Fitting a helical minibinder to an N-acetyltransferase

The site on this Cellvibrionaceae N-acetyltransferase poses a problem of mixed chemistry. Its strands and loops place hydrophobic side chains beside polar groups and exposed backbone, so a binder must cover the former without depriving the latter of hydrogen-bond partners. All structures and binding effects here are computed, and none is measured.

Target sequence: MNDMIVNLYHTPSQSIAQEKQAALKKQKIYIQRALPIDKQSICEFVRSHFFSICPGWEDECATSLYRQPTSCFVAIHNREVIGFACYDGSAKGVIGPIGVAEPFRKQYIATVLLHHCLTAMKMEGYAYAVITCAFSTEFYQRTCNAHLLPVPEKTPDIYQRLIHNNPSAPPSHSALIK

Starting binder, 64 residues: MSRRDRRIFRDLLRILAFLADRYFYYARRTGQSPESFNVDEIIDVFKKLLEEDGADFDAFFRRR

Predicted complex (target, then binder):
Amino acid sequence: MNDMIVNLYHTPSQSIAQEKQAALKKQKIYIQRALPIDKQSICEFVRSHFFSICPGWEDECATSLYRQPTSCFVAIHNREVIGFACYDGSAKGVIGPIGVAEPFRKQYIATVLLHHCLTAMKMEGYAYAVITCAFSTEFYQRTCNAHLLPVPEKTPDIYQRLIHNNPSAPPSHSALIK
Amino acid sequence: MSRRDRRIFRDLLRILAFLADRYFYYARRTGQSPESFNVDEIIDVFKKLLEEDGADFDAFFRRR
Repeated sequence: MNDMIVNLYHTPSQSIAQEKQAALKKQKIYIQRALPIDKQSICEFVRSHFFSICPGWEDECATSLYRQPTSCFVAIHNREVIGFACYDGSAKGVIGPIGVAEPFRKQYIATVLLHHCLTAMKMEGYAYAVITCAFSTEFYQRTCNAHLLPVPEKTPDIYQRLIHNNPSAPPSHSALIK
Repeated sequence: MSRRDRRIFRDLLRILAFLADRYFYYARRTGQSPESFNVDEIIDVFKKLLEEDGADFDAFFRRR
């Protein structure tokens, strides 16, 4: 697993993300900052699509939804959540989680969601952001000029739980491909 | 020091602390030696990032 750092002053131009967002809107896919009132629906989407891969993502997403303004963006299609992206959910200054429902992948939804997070972080006064346990270093290198951090290869996801979790929880996501 | 420089300094220090805390948390639970956390390599990455911003790491944190 790889950790990466993003310089928010030197990310790629916004014009490509803006063009992709306009194309998504023509398909009735809307990217918006999450509202707190939608927290239950967003958290259910995260659980139902990603629990088997990343069981901690729902908790990190919920943390982002308690902030004012929320540090979560969602992709919406037919009044349903089809994707999400968070910052300041795992830890302060950390990007992620980011996820898109399988039928909607490969349409630049994650790219547009990430761009919104980066813009919001820059406007809040961050100079640098961290990505932990990146599934695809190439995605972050291309979309935000992310640089690899030299951490021990066996470093787990952000933190292991201190409190014993449900024994029926799925296997760790650390062995999965994005 | 400019507002931008303060944000850079703050964020790099926070990121270093975050990485160290996560690593030592992990090392304590697995019995791994703290020596495997290589601060010098992380500092080298930070120096590269500061050079991309037109700043010198040594001048930024310490006037030698």

The binder presents two helices to the site. Substitutions always refer to the binder, and each variant is compared with the working design, the best one so far.

1. E52K is flagged as probably binding more loosely than the working design. Glu52, on the binder's second helix, only grazes the target's His10 and His147. Reversing its charge may be unfavorable near these histidines, but the variant has no reliable modelled placement to confirm this.

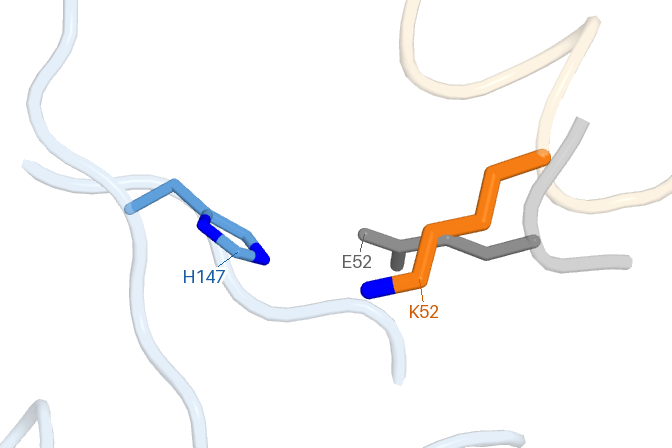
E52K near the target's His147, with the old side chain gray, the new one orange and target residues blue. These views use one predicted model apiece and draw its polar contacts as dashes; a bond that most other predictions lack is treated as absent in the text.

2. One would expect D11T+F18Q to bind the target far more weakly. On the first helix, Asp11 hydrogen-bonds to the backbone of the target's Ala127 and Tyr128, while Phe18 covers its Ala91, Val94, Thr132 and Ile158. Threonine lacks the carboxylate and glutamine lacks the ring, so either could be responsible. The new contacts cannot be assigned.

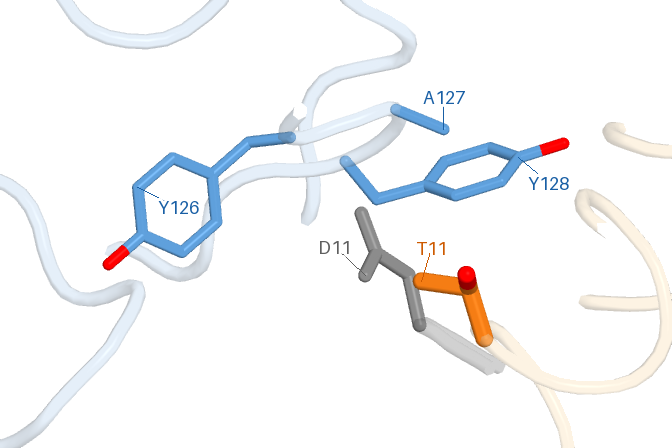
D11T beside the target's Tyr126, Ala127 and Tyr128.

3. If the binder takes on Y25R+T30F, its predicted engagement with the target is about the same. Tyr25, late in the first helix, rests against the target's Leu162, and Arg25 gives up that contact. Position 30 has no lasting contact with either side chain. This edge of the interface appears tolerant.

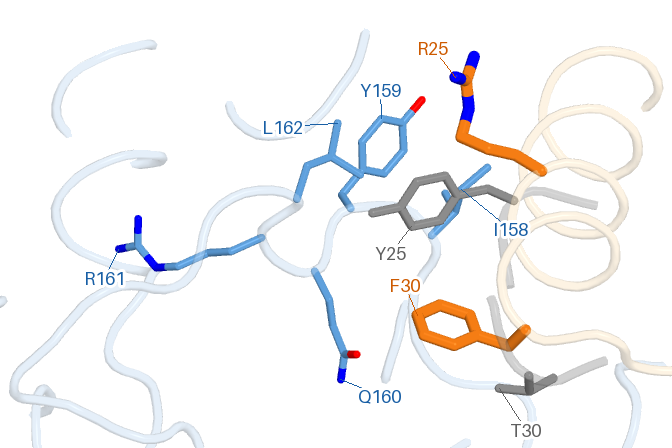
Y25R+T30F near the target's Ile158 through Leu162.

4. Under I15V+L49Q, the interface is predicted to become weaker. Ile15 on the first helix meets the target's Ile5, Tyr128 and Val130, and Leu49 on the second meets its Ile5, Tyr128 and His147. Shortening one side chain and making the other polar plausibly erodes this shared hydrophobic patch, though the binder's position becomes uncertain and the two effects cannot be separated.

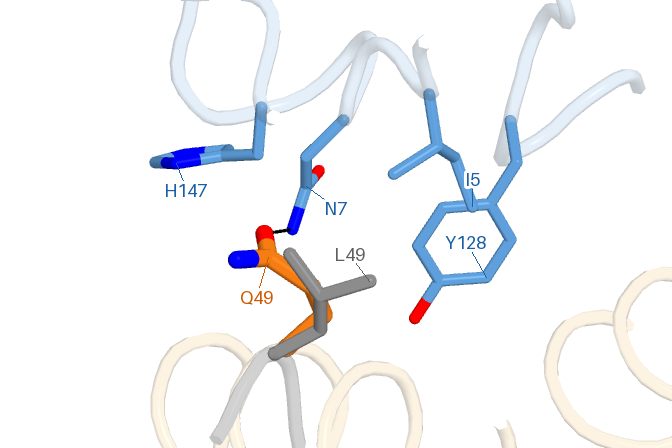
L49Q among the target's Ile5, Asn7, Tyr128 and His147.

5. With D53N, predicted affinity roughly matches that of the working design. Asp53, on the second helix, hydrogen-bonds to the target's Asn7, His10 and Tyr128. Asn53 loses the His10 bond but keeps the others, and both it and the binder's Ile8 now touch the target's Tyr9. Hydrogen bonding here apparently does not require a charge.

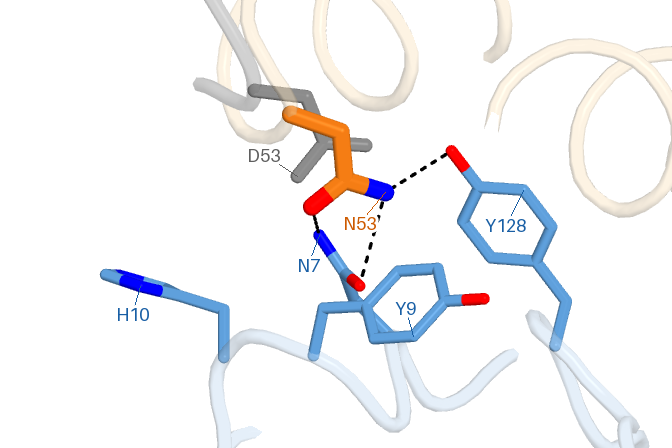
D53N with the target's Asn7, Tyr9, His10 and Tyr128.

6. Per the model, R14A+E52K probably impairs recognition of the target severely. Arg14, on the first helix, lies along the target's Lys92 and Tyr126, a reach that alanine cannot match. No dependable structure emerges, but the decline exceeds that of E52K alone, suggesting that Arg14 contributes.

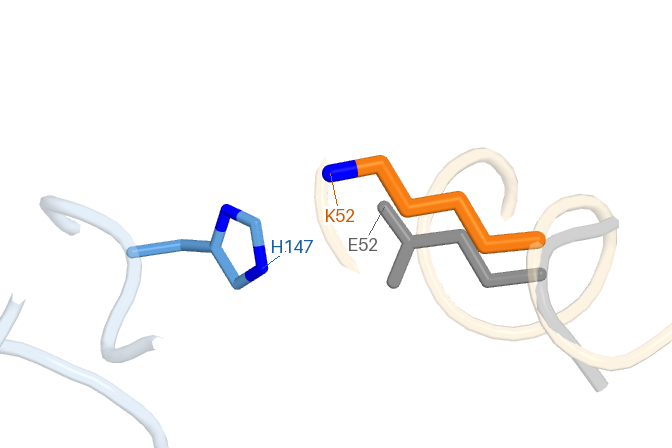
E52K beside the target's His147.

7. L12I is flagged as probably binding far more loosely. Leu12 sits on the first helix against the target's Tyr128, and the model cannot place the isoleucine variant with confidence. The two residues are isomers, so shape is the likely issue: isoleucine branches at the beta carbon, which may crowd its neighbors and suits a helix less well.

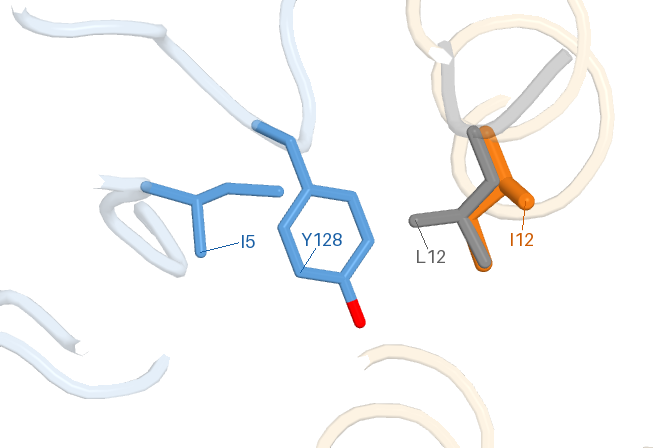
L12I near the target's Ile5 and Tyr128.

8. One would expect Y25R+D53N to bind the target more tightly, and it becomes the working design. Arg25 only brushes the target's Leu162, where Tyr25 had fuller contact. Asn53 again bonds to the target's Asn7 and Tyr128 and, with the binder's Ile8, reaches Tyr9. Each substitution has already appeared in a variant with little predicted effect, and the contacts do not explain the joint gain.

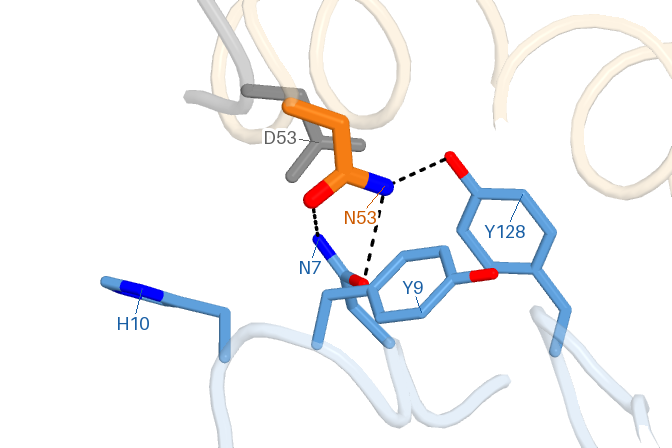
D53N alongside the target's Asn7, Tyr9, His10 and Tyr128.

9. If the binder takes on L12K+F46L, its engagement will likely be greatly impaired. Lysine puts a charge where Leu12 meets the target's Tyr128, and leucine shrinks Phe46, a second-helix residue lightly touching the target's Ile5 and Leu149. The resulting arrangement is unresolved. The outcome fits a specific need for leucine at position 12, although F46L may share the blame.

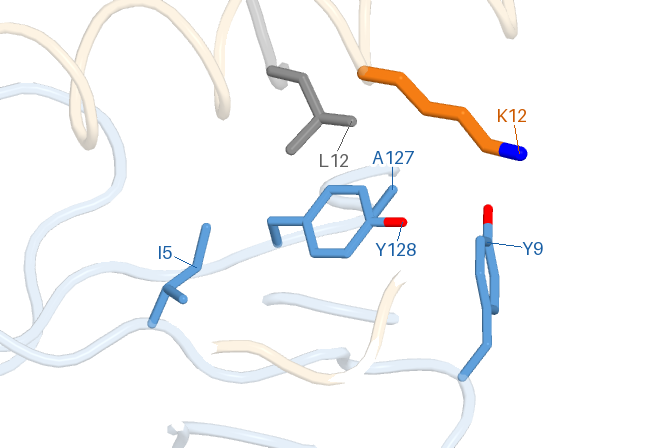
L12K laid onto the earlier design's pose, near the target's Ile5, Tyr9, Ala127 and Tyr128.

10. Under F18V+L49Y, the modelled interface becomes much weaker. Valine probably cannot span the target's Ala91, Val94 and Thr132 as Phe18 does. Tyrosine may be too bulky to replace Leu49, which fits among the target's Ile5, Tyr128 and His147 and bonds to Tyr128 through backbone. Without a trustworthy placement, neither explanation can be singled out.

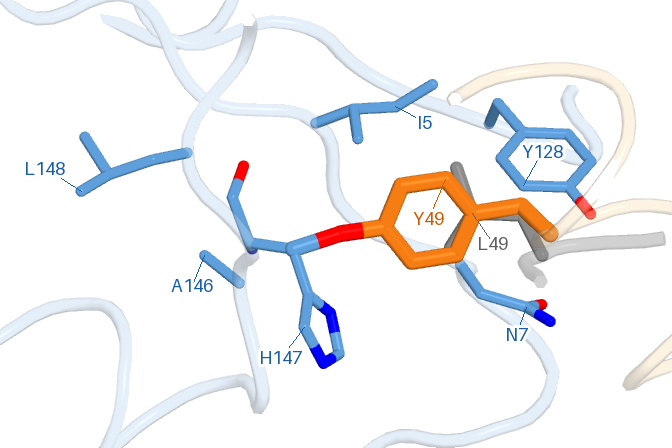
L49Y amid the target's Ile5, Asn7, Tyr128 and His147.

11. With I8Q, predicted affinity rises greatly, and the variant becomes the working design. Ile8, early in the first helix, touches the target's Tyr9 and Tyr128. Gln8 keeps those contacts, reaches Ala127 and hydrogen-bonds to Tyr128. Elsewhere, the binder's Phe18 and Tyr26 gain the target's Tyr159 and Ile158, respectively, while Val45 leaves the target's Pro150. Glutamine probably suits this spot because its methylenes can lie against the rings while its amide satisfies a polar partner.

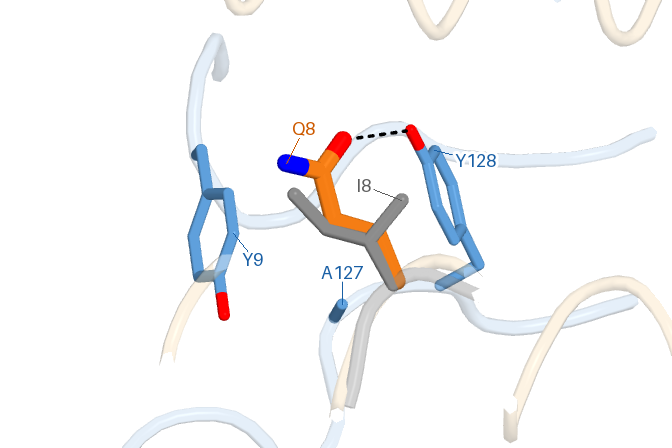
I8Q with the target's Tyr9, Ala127 and Tyr128.

12. Per the model, Q8E+Y23Q probably impairs recognition severely. Glu8 retains the hydrogen bond to the target's Tyr128 but loses Tyr9. On the same helix, Tyr23 covers the target's Val151, Pro152 and Ile158, whereas Gln23 keeps only Pro152 and bonds to Thr155. Other contacts rearrange: the binder's Arg22 gains a salt bridge to the target's Asp3, and Glu52 loses a bond to the target's His147. The new polar contacts seem not to repay the lost packing or the added charge, but neither substitution is isolated.

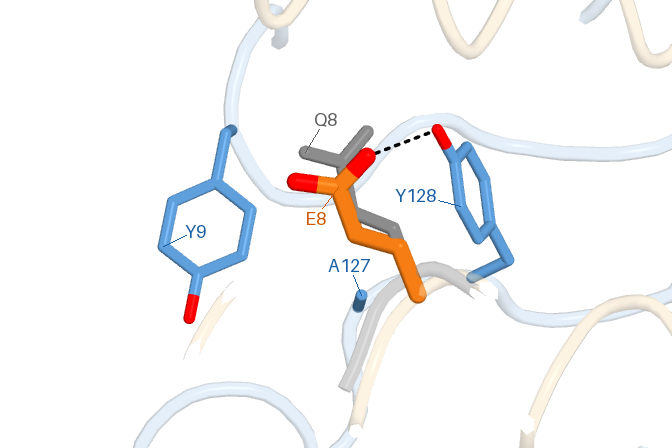
Q8E next to the target's Tyr9, Ala127 and Tyr128.

13. D11H is flagged as probably binding far more loosely. Asp11 bonds to the backbone of the target's Ala127 and Tyr128, and His11 keeps only the Ala127 bond. The binder shifts, its Arg4 and Gln8 leaving the target's Tyr9 and its Arg7 leaving the target's Gly125. A compact carboxylate can accept bonds from adjacent backbone amides, a geometry that histidine, and perhaps the earlier threonine, seems unable to reproduce.

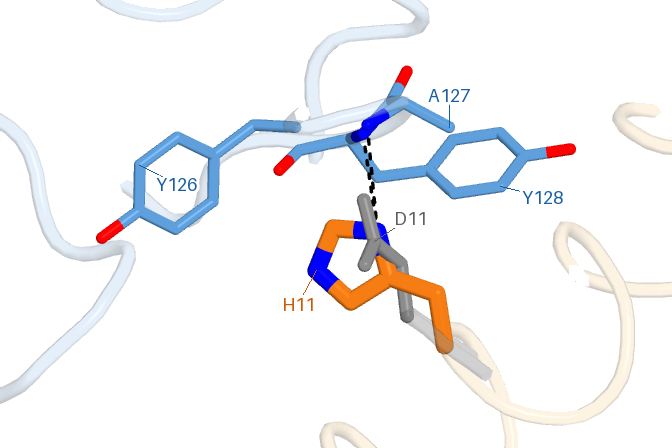
D11H against the target's Tyr126, Ala127 and Tyr128.

14. One would expect T30F+V39A to bind about as tightly as the working design, which stays unchanged. Phe30 just skims the target's Gln160, where Thr30 had no lasting contact, and position 39 on the second helix makes none before or after. The binder's Arg22 gains a salt bridge to the target's Asp3, while Glu52 loses its bond to the target's His147. Both substitutions appear too peripheral to matter much.

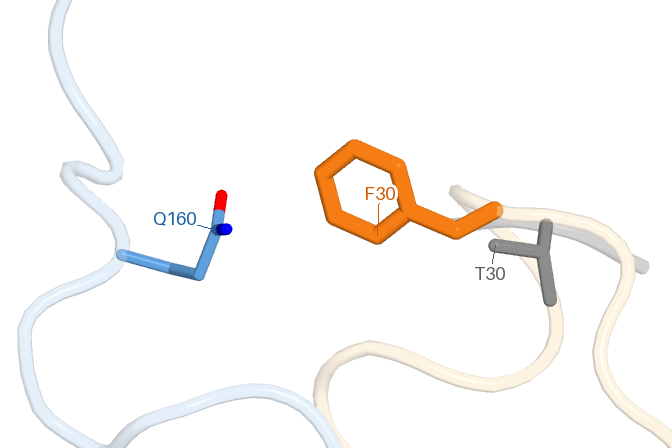
T30F near the target's Gln160, with the old binder laid onto the new pose.

15. If the binder takes on R22M+L49Y, its engagement will likely be greatly impaired. Arg22, on the first helix, lies against the target's Ile158 and Tyr159, and methionine removes its charge and some reach. Tyrosine again replaces Leu49 beside the target's Ile5, Tyr128 and His147, and again no clear binding mode emerges. That recurrence casts suspicion on L49Y without clearing R22M.

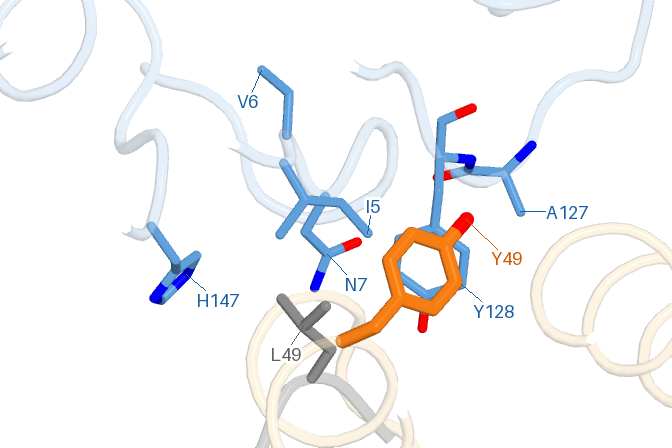
L49Y laid onto the earlier design's pose, near the target's Ile5, Asn7, Tyr128 and His147.

16. Under R4K+R64L, the interface is predicted to become stronger, and this variant becomes the working design. Lys4, near the start of the first helix, touches the target's Tyr9 as Arg4 did. Position 64, at the binder's tail, makes no lasting contact either way. The binder's Val45 regains the target's Pro150, but the contacts do not show which substitution helps or why.

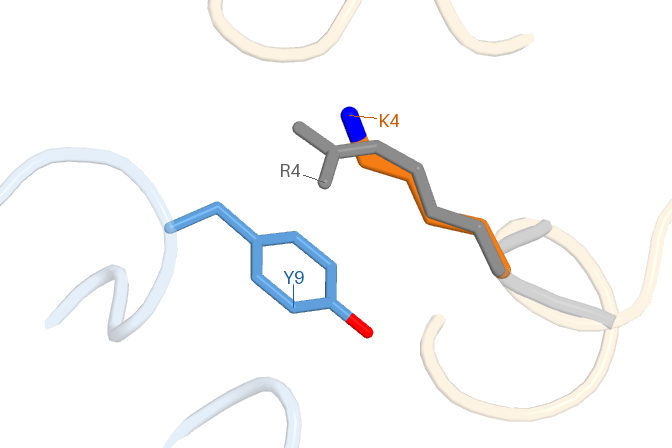
R4K beside the target's Tyr9.

The best design overall carries R4K+I8Q+Y25R+D53N+R64L. It is predicted to bind far better than the starting binder, with a confidently modelled interface.

Final binder: MSRKDRRQFRDLLRILAFLADRYFRYARRTGQSPESFNVDEIIDVFKKLLEENGADFDAFFRRL

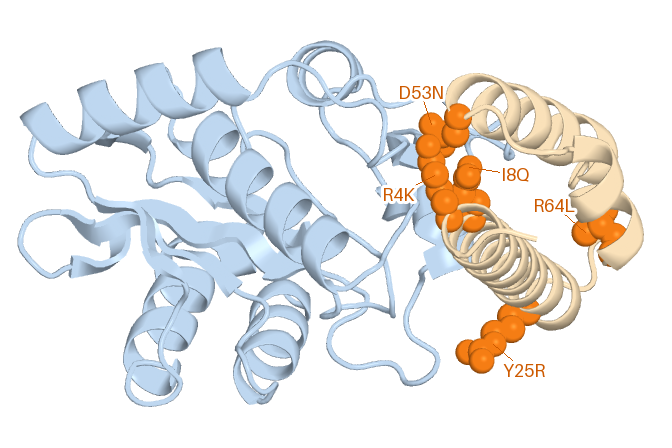
The whole final complex, with the target pale blue, the binder pale orange and side chains that differ from the start as orange spheres.

The predictions favor a binder organized around the target's Tyr128 and the adjoining backbone. The clearest preferences, each supported by a single substitution, are glutamine over isoleucine at binder position 8, a compact aspartate at 11 and leucine over its isomer at 12. Binder position 53 accepts asparagine or aspartate for bonding to the target's Asn7 and Tyr128.

Paired substitutions give less certain support for keeping the binder's hydrophobic Ile15 and Leu49 over the target's strands, aromatic Phe18 and Tyr23 against its loops, and long Arg14 and Arg22 side chains. The predictions disfavor lysine at binder position 52 and caution against making 49 bulkier or polar, or trading aromatic coverage for extra polar contacts. Peripheral binder positions 25, 30 and 39 appear to leave the most room for change.